# Designing a minibinder against a DUF72 domain-containing protein

The target is a DUF72 domain-containing protein from a Gammaproteobacteria bacterium: MTSHLEIGAVGWRHDRWVDTFYPDSLPDDWRLTFYSNEFRCLLVPDREWSEAPPTRLAAWAEDVHEQFVFYLELRSGRRANEAVEALSRTEPIARRVGGVVVRAADRAGPVPESLATLRETCGLRYPLHLDWPGELAPAQRGALEQLDVMTCWRAAGTEPRRGCRIGLLAPGEVPPERRALRSRIEAFLSQAGESGELIVFFEGDPPNVQAMRDVQVITGLLGG

The starting minibinder is: MNEFEILKERRERMLKKPLKKFKRKLKKSPSSTEEDIEKFLELYEILTKYYSKKFKELEEELER

Computed backbone of the complex, before any changes:
């Protein structure tokens, strides 16, 4: 297998992780460093990165180890011109950004036009991944293929996301049993691209960090 | 790599980070304040206690 599965969370600043994942009394400005020691990727919420001054972004790059990869969320409803402007300010971490995850409005969004603008400007710098939580109409699928935009995998999804590189697991989609969790991950892998880095991001407030660690063990057994 | 080896590796990497950050701060500002030193020592203690607890929890889990 030439693919390697990494596990990450959406967001790292979860107060409910204190004394469960983060050590008690860990200073807030050490949370990212600690997170990056446990997981090699992170989906950074839109507001966290888009509102951060350049010096804070630079500090993030210094706080994580060399192989750590950021993914940047674009929230649903964000206009393309605003997204381009915000992404233009990410230079301090650009060498560590693996891609952008665009949250789309369910089923009815004006997907093709905003993605075309992003593809022309930000796709040259960052790969684009579309999180479309519902079904994709054939015309929408065709438009995405022409723009070379991949769709994210969702456990609740009813349509294949062949060649996807990013999966997203909502809290209700994380089974408590290890066997069921393994099956969920295998379902993602059955659709994922055959080479390169593959990622599953756990959503939640907070994401289930024990399940994330369980998947790391599961993938070590599968890959090793 | 088993769970003990993974946890050991994580501890070793993490415990080095306070010192590395302290050394970087010294290069930018050669005179360290007592506050800076205390912060790095406190962080080292926090991390040491955390990993001691995690190793104990793992040993108990595997002995079941």

Every verdict on binding, like every structure, comes from computation rather than measurement.

## Helix 1 and the target's Trp30 and Asn37

Problem: The binder's Met14 rests against target Trp30, Thr33, Phe34 and Asn37, while its Glu3 and Tyr51 only graze the target. Does E3W+M14Q+Y51F enhance binding?

Solution: No, it greatly reduces predicted binding, and no reliable pose emerges. Polar glutamine may suit Met14's partly aromatic patch poorly, but any of the mutations could be responsible.

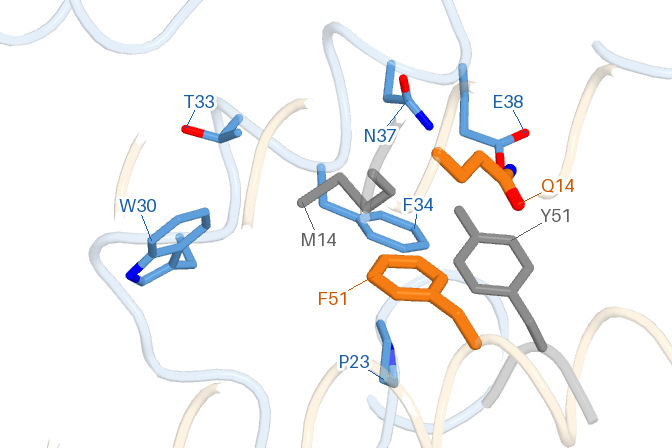
M14Q and Y51F overlaid on the earlier pose near target Trp30 and Phe34, with old side chains gray, new ones orange and target residues blue. In every panel, a dashed line is a polar contact in that particular model; the text follows the consensus of the predictions, so the two can differ.

Problem: The binder's Lys17 shares target Trp30 and Thr33 with Met14, while Glu3 is peripheral. Is E3K+M14F+K17Q an upgrade?

Solution: No, a large predicted downgrade. Phe14 keeps only target Asn37, Gln17 trades Trp30 for Ser36 and His65, and Lys3 approaches the target's Arg178. Lost packing and charge repulsion may both contribute.

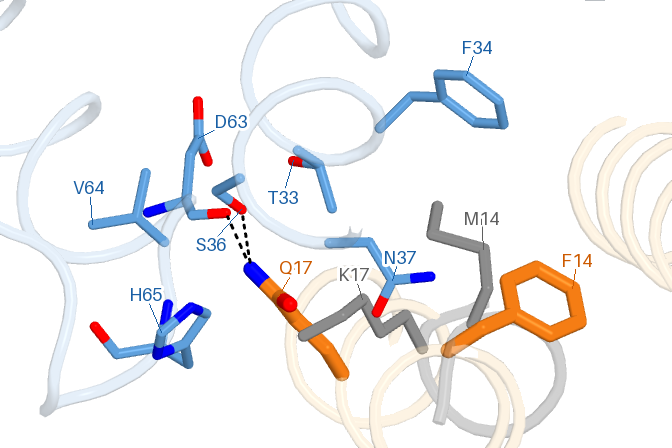
K17Q and M14F near target Thr33, Ser36, Asn37 and His65.

Problem: The binder's Lys21 lies against target Trp30 and forms a salt bridge with Asp63. Does K21G strengthen or weaken the complex?

Solution: It weakens the modelled complex sharply. Glycine holds neither contact, and its flexibility may also loosen helix 1.

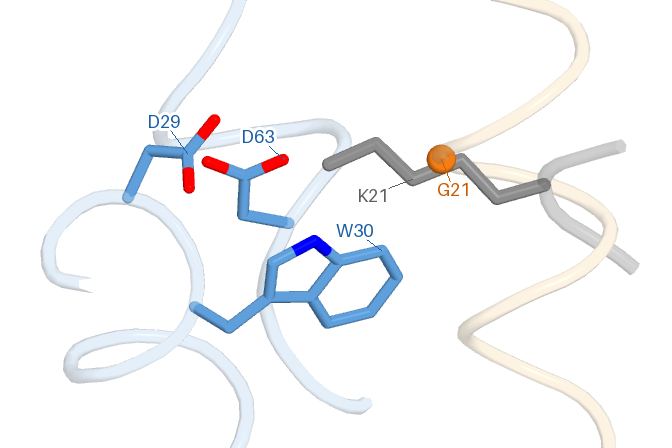
K21G near target Asp29, Trp30 and Asp63.

Problem: The binder's Arg13 hydrogen-bonds to target Asn37, Pro18 touches Trp30, and Tyr51 skims the surface. True or false: R13N+P18V+Y51R binds about as well as the starting design?

Solution: False; the mutant is predicted to bind far worse and cannot be placed reliably. Asparagine may be too short to replace Arg13, though that mutation is not isolated.

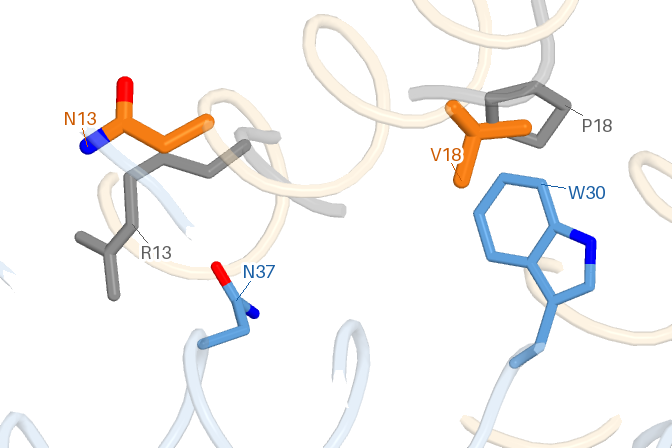
R13N and P18V overlaid on the earlier pose beside target Trp30 and Asn37.

Problem: The binder's Lys17 and Leu43 both touch target Trp30, while Glu3 hardly reaches the target. Is E3Q+K17F+L43S worth making?

Solution: Probably not; binding is predicted to fall steeply. Phe17 leaves target Trp30 for Asp63 and His65, while Ser43 touches Pro27 and Trp30. Losing a positive charge near acidic residues, or a hydrophobic side chain beside tryptophan, could explain the fall.

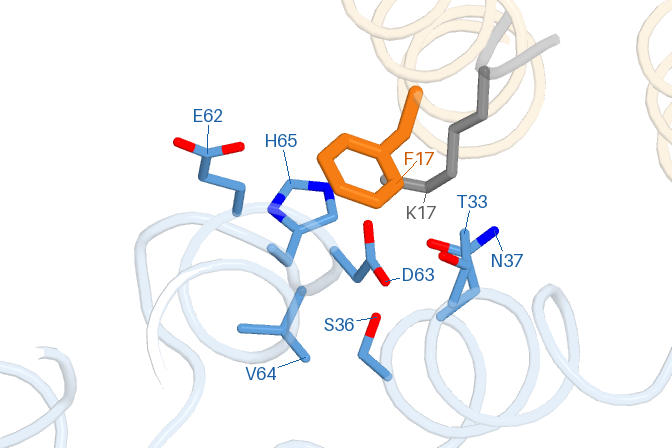
K17F near target Thr33, Asp63 and His65.

Problem: The binder's Met14 spans the target patch from Trp30 to Asn37, and Lys21 meets Trp30 and Asp63. Is binding impaired by M14F+K21R?

Solution: Yes, predicted binding is badly impaired. Arg21 pairs with target Asp29 and Asp63, but Phe14 again touches only Asn37. A rigid ring may fit this patch less well than flexible methionine.

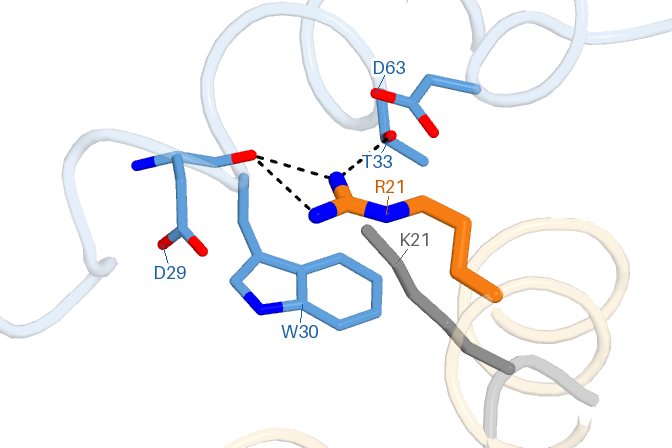
K21R near target Asp29, Trp30, Thr33 and Asp63.

Problem: The binder's Pro18 sits against target Trp30. Does P18Y enhance binding?

Solution: No, predicted binding is essentially unaltered, so the starting design stays. Tyr18 still touches Trp30. The binder's Lys17 gains hydrogen bonds while its Arg10 loses some, perhaps an even trade.

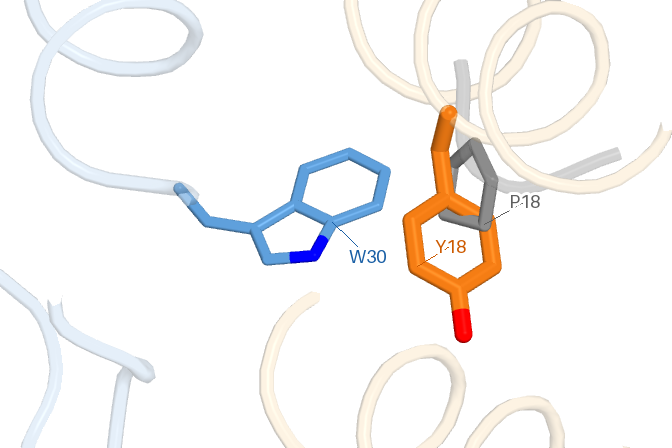
P18Y beside target Trp30.

Problem: The binder's Arg10 forms a salt bridge with target Glu38 and hydrogen bonds with Asn37, Glu38 and Gln216. Is R10K an upgrade?

Solution: Yes, a predicted upgrade, and it becomes the best design so far. Lys10 keeps the salt bridge, loses Gln216 and lies near the target's positive Arg213. The binder's Lys17 gains bonds to the backbone of target Glu62 and Val64, but it did so with P18Y too, so the contacts do not fully explain the gain.

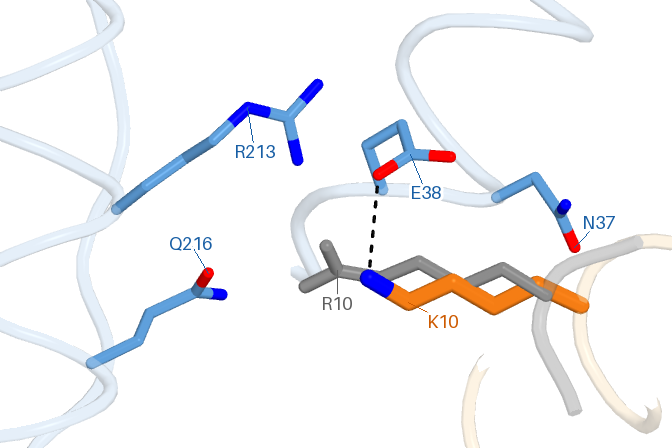
R10K near target Asn37, Glu38, Arg213 and Gln216.

## The middle of helix 1 and its neighbors on helix 2

Problem: The binder's Arg13 bonds to target Asn37, Lys17 bonds to the target backbone, and Leu43 touches Trp30. Does R13F+K17R+L43R strengthen or weaken the complex?

Solution: Neither, by prediction, and the mutant is set aside. Phe13 lies against target Asn37 and His65, while Arg17 and Arg43 pair with target Glu66 and Asp29. These contacts may offset Arg13's lost hydrogen bonds.

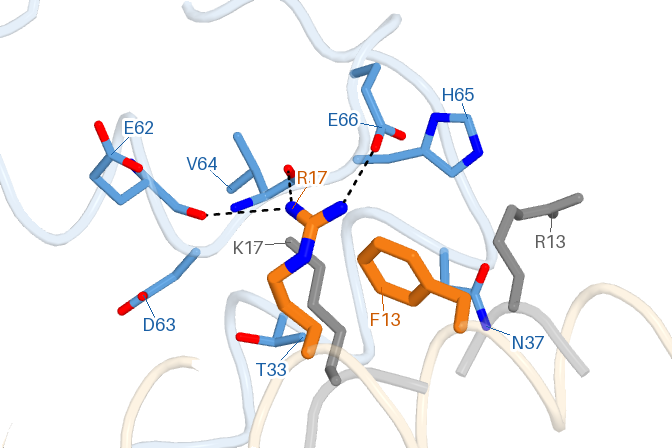
K17R and R13F near target Asn37, His65 and Glu66.

Problem: The binder's Lys17 touches target Trp30, Thr33 and His65 and bonds to the backbone of Glu62 and Val64. True or false: K17L and the best design so far bind about equally?

Solution: False; the mutant is predicted to bind worse. Leucine touches target Thr33, Val64 and His65 but leaves Trp30. Its side chain offers neither hydrogen bonds nor the positive charge this acidic neighborhood probably favors.

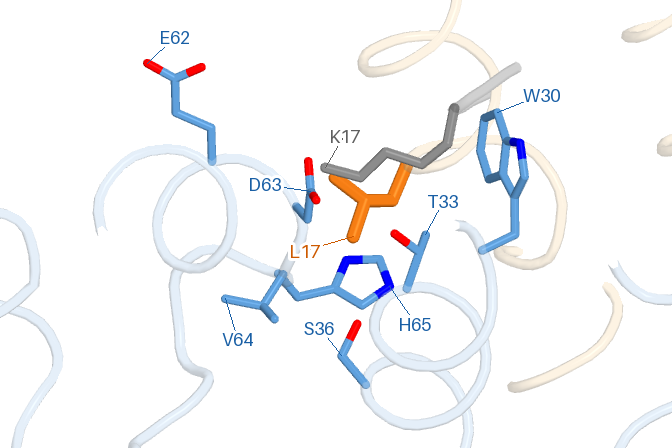
K17L near target Trp30, Glu62, Val64 and His65.

Problem: The binder's Lys17 and Leu43 contact target Trp30, while Leu47 only brushes Pro23, Leu26 and Phe34. Is K17R+L43I+L47F worth making?

Solution: Not for binding; no change is expected, and it is not kept. Phe47 settles against target Leu26, Trp30 and Phe34, Ile43 adds Pro27, and Arg17 bonds to Asn37. The binder's Lys10 loses its salt bridge, possibly cancelling the extra packing.

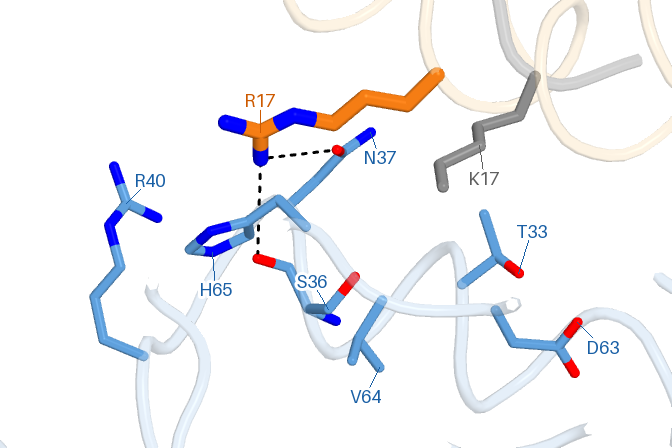
K17R near target Asn37 and His65.

Problem: The binder's Lys10 pairs with target Glu38, Pro18 touches Trp30, and Ile46 touches Ser25. Is binding impaired by K10L+P18E+I46L?

Solution: Yes, severely in the prediction, which yields no dependable pose. Leucine cannot form the salt bridge, and Glu18 brings negative charge toward an acidic surface; either might be costly.

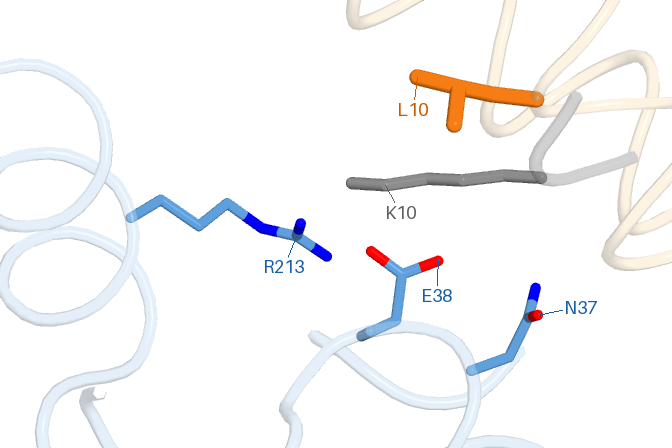
K10L overlaid on the earlier pose near target Asn37, Glu38 and Arg213.

Problem: On binder helix 2, Tyr50 rests on target Pro23 and Phe34, while Lys53 has no lasting partner. Does Y50H+K53R enhance binding?

Solution: No, predicted binding is about the same, and neither mutation is kept. His50 holds the same contacts, suggesting that a smaller ring suffices, and Arg53 stays unengaged.

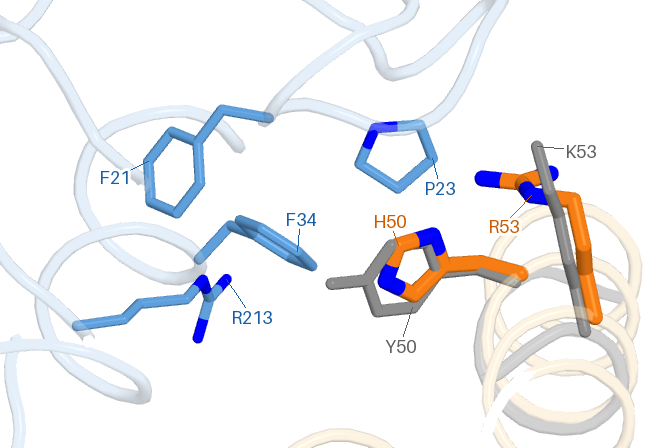
Y50H and K53R with target Phe21, Pro23, Phe34 and Arg213.

Problem: In the best design so far, Lys21 and Leu43 each contact only target Trp30. Is K21R+L43I an upgrade?

Solution: Yes, a predicted upgrade, and both mutations carry forward. Arg21 keeps Trp30, hydrogen-bonds to target Thr33 and the Asp29 backbone, and pairs with Asp63. Ile43 adds target Pro27. Arginine's broad charged tip plausibly suits this polar rim, though neither mutation is tested alone. The result also casts further suspicion on M14F in M14F+K21R.

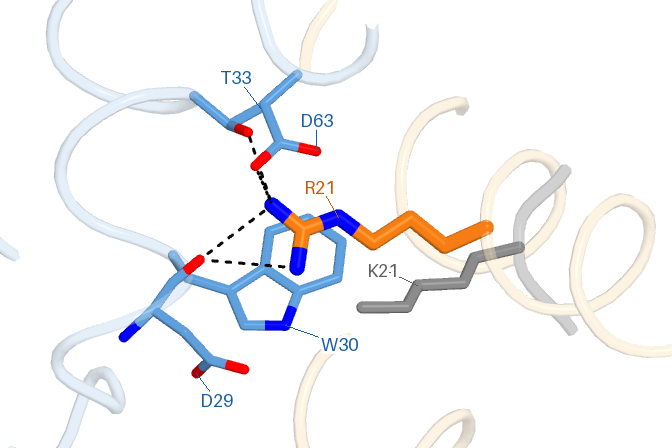
K21R among target Asp29, Trp30, Thr33 and Asp63.

Problem: The binder's Lys17 now touches target Trp30 and Thr33 without its bonds to the backbone. Does K17L strengthen or weaken this complex?

Solution: It weakens the modelled complex. Leu17 trades target Trp30 for Asn37, and the binder's Arg21 loses target Asp63. Lost backbone bonds cannot explain this drop, so lysine's charge or reach may be what matters.

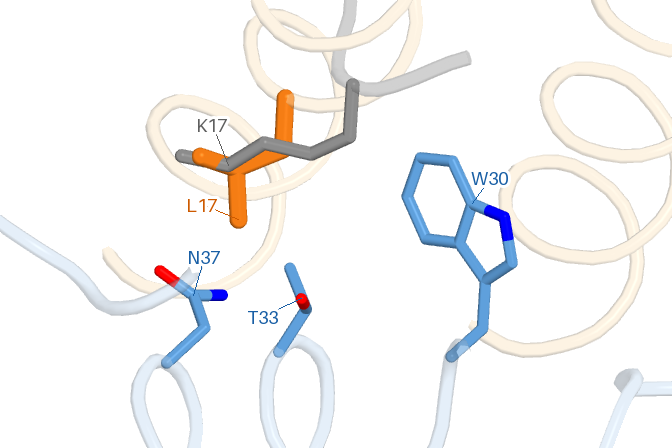
K17L near target Trp30, Thr33 and Asn37.

## The edges of the interface

Problem: The binder's Lys28 grazes target Glu62, while its Glu3 and Lys39 make no stable contact. True or false: E3K+K28R+K39E and the best design so far bind about equally?

Solution: False; the mutant is predicted to bind better, and it is kept. Arg28 forms a salt bridge with target Glu62, and the binder's Arg21 gains one with Asp29. Glu39 hydrogen-bonds to target Trp30 despite the nearby negative Asp29, while Lys3 stays free. The new polar contacts probably help, but their shares cannot be separated.

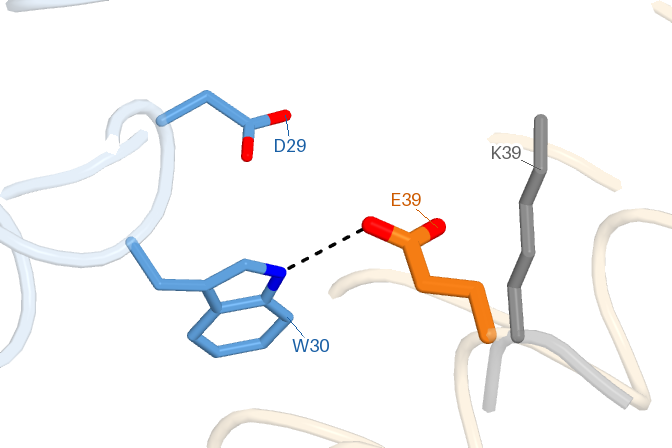
K39E beside target Asp29 and Trp30.

Problem: The binder's Tyr50 lies on target Pro23 and Phe34, and its own Glu63 has no steady partner on the target. Is Y50H+E63A worth making?

Solution: Not for binding; no change is expected, so it is left out. Histidine again preserves the packing, and Ala63 remains uninvolved.

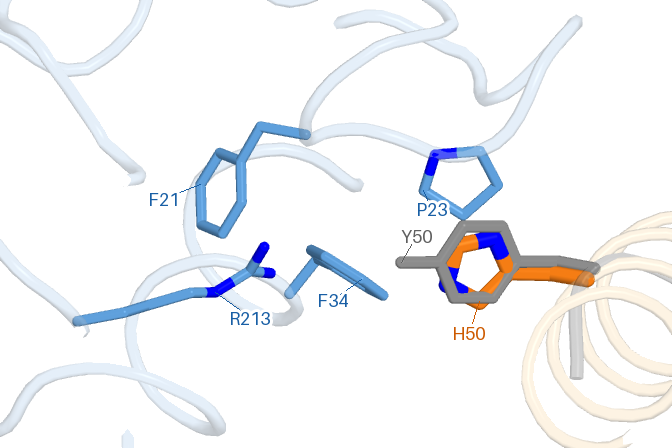
Y50H near target Pro23 and Phe34.

Problem: The binder's Glu12 and its own Thr33 make no lasting contact with the target. Is binding impaired by E12D+T33A?

Solution: No, predicted binding is preserved, probably because neither new residue engages the target. The mutant is not adopted.

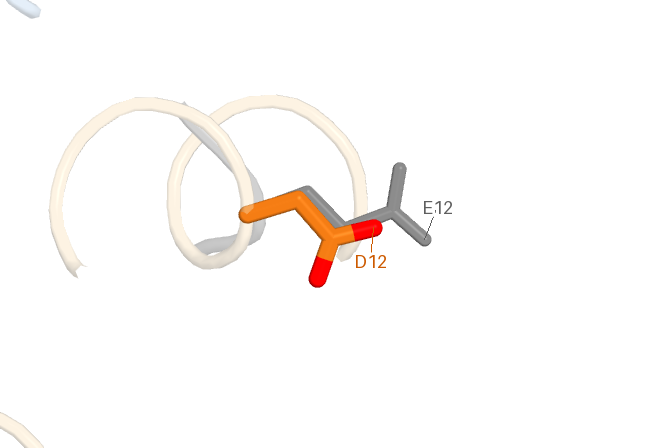
E12D, with no target residue close enough to draw.

## What the target wants

The best design overall carries E3K+R10K+K21R+K28R+K39E+L43I and is predicted to bind far better than the start, with a confidently modelled interface.

Its sequence is: MNKFEILKEKRERMLKKPLKRFKRKLKRSPSSTEEDIEEFLEIYEILTKYYSKKFKELEEELER

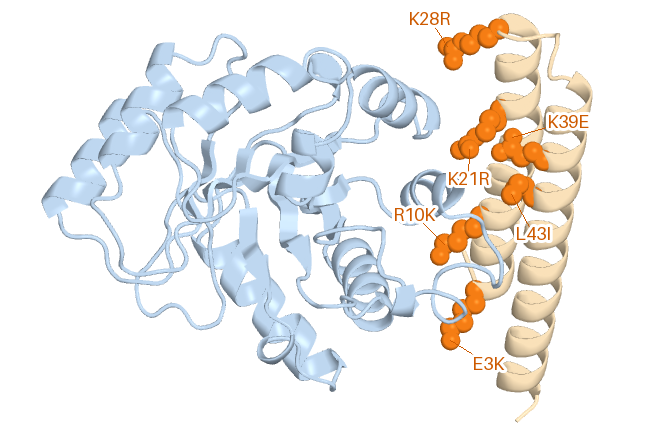
The final complex, with the target pale blue, the binder pale orange and side chains that differ from the start as orange spheres.

The predictions favor a binder that surrounds the target's Trp30 and covers its Phe34. Helix 1 does this with flexible Met14, Pro18 and the long side chains of Lys17 and Arg21. Helix 2 adds hydrophobic Ile43, Ile46 and Leu47 along that patch and the neighboring loop, plus a ring at position 50, where tyrosine and histidine both serve.

Around this core, they favor positive side chains facing the target's acids: lysine at binder position 10 for Glu38, and arginines at 21, 24 and 28 for Asp29, Glu62 and Asp63. The binder's Arg13 and Glu39 supply hydrogen bonds to target Asn37 and Trp30, and its Lys53 pairs with target Asp19 in the final model.

The predictions argue most directly against glycine at binder position 21 and leucine at 17. Replacing Met14 with glutamine or phenylalanine, or removing the charge at 10, also looks unfavorable, although that evidence comes only from combined mutations.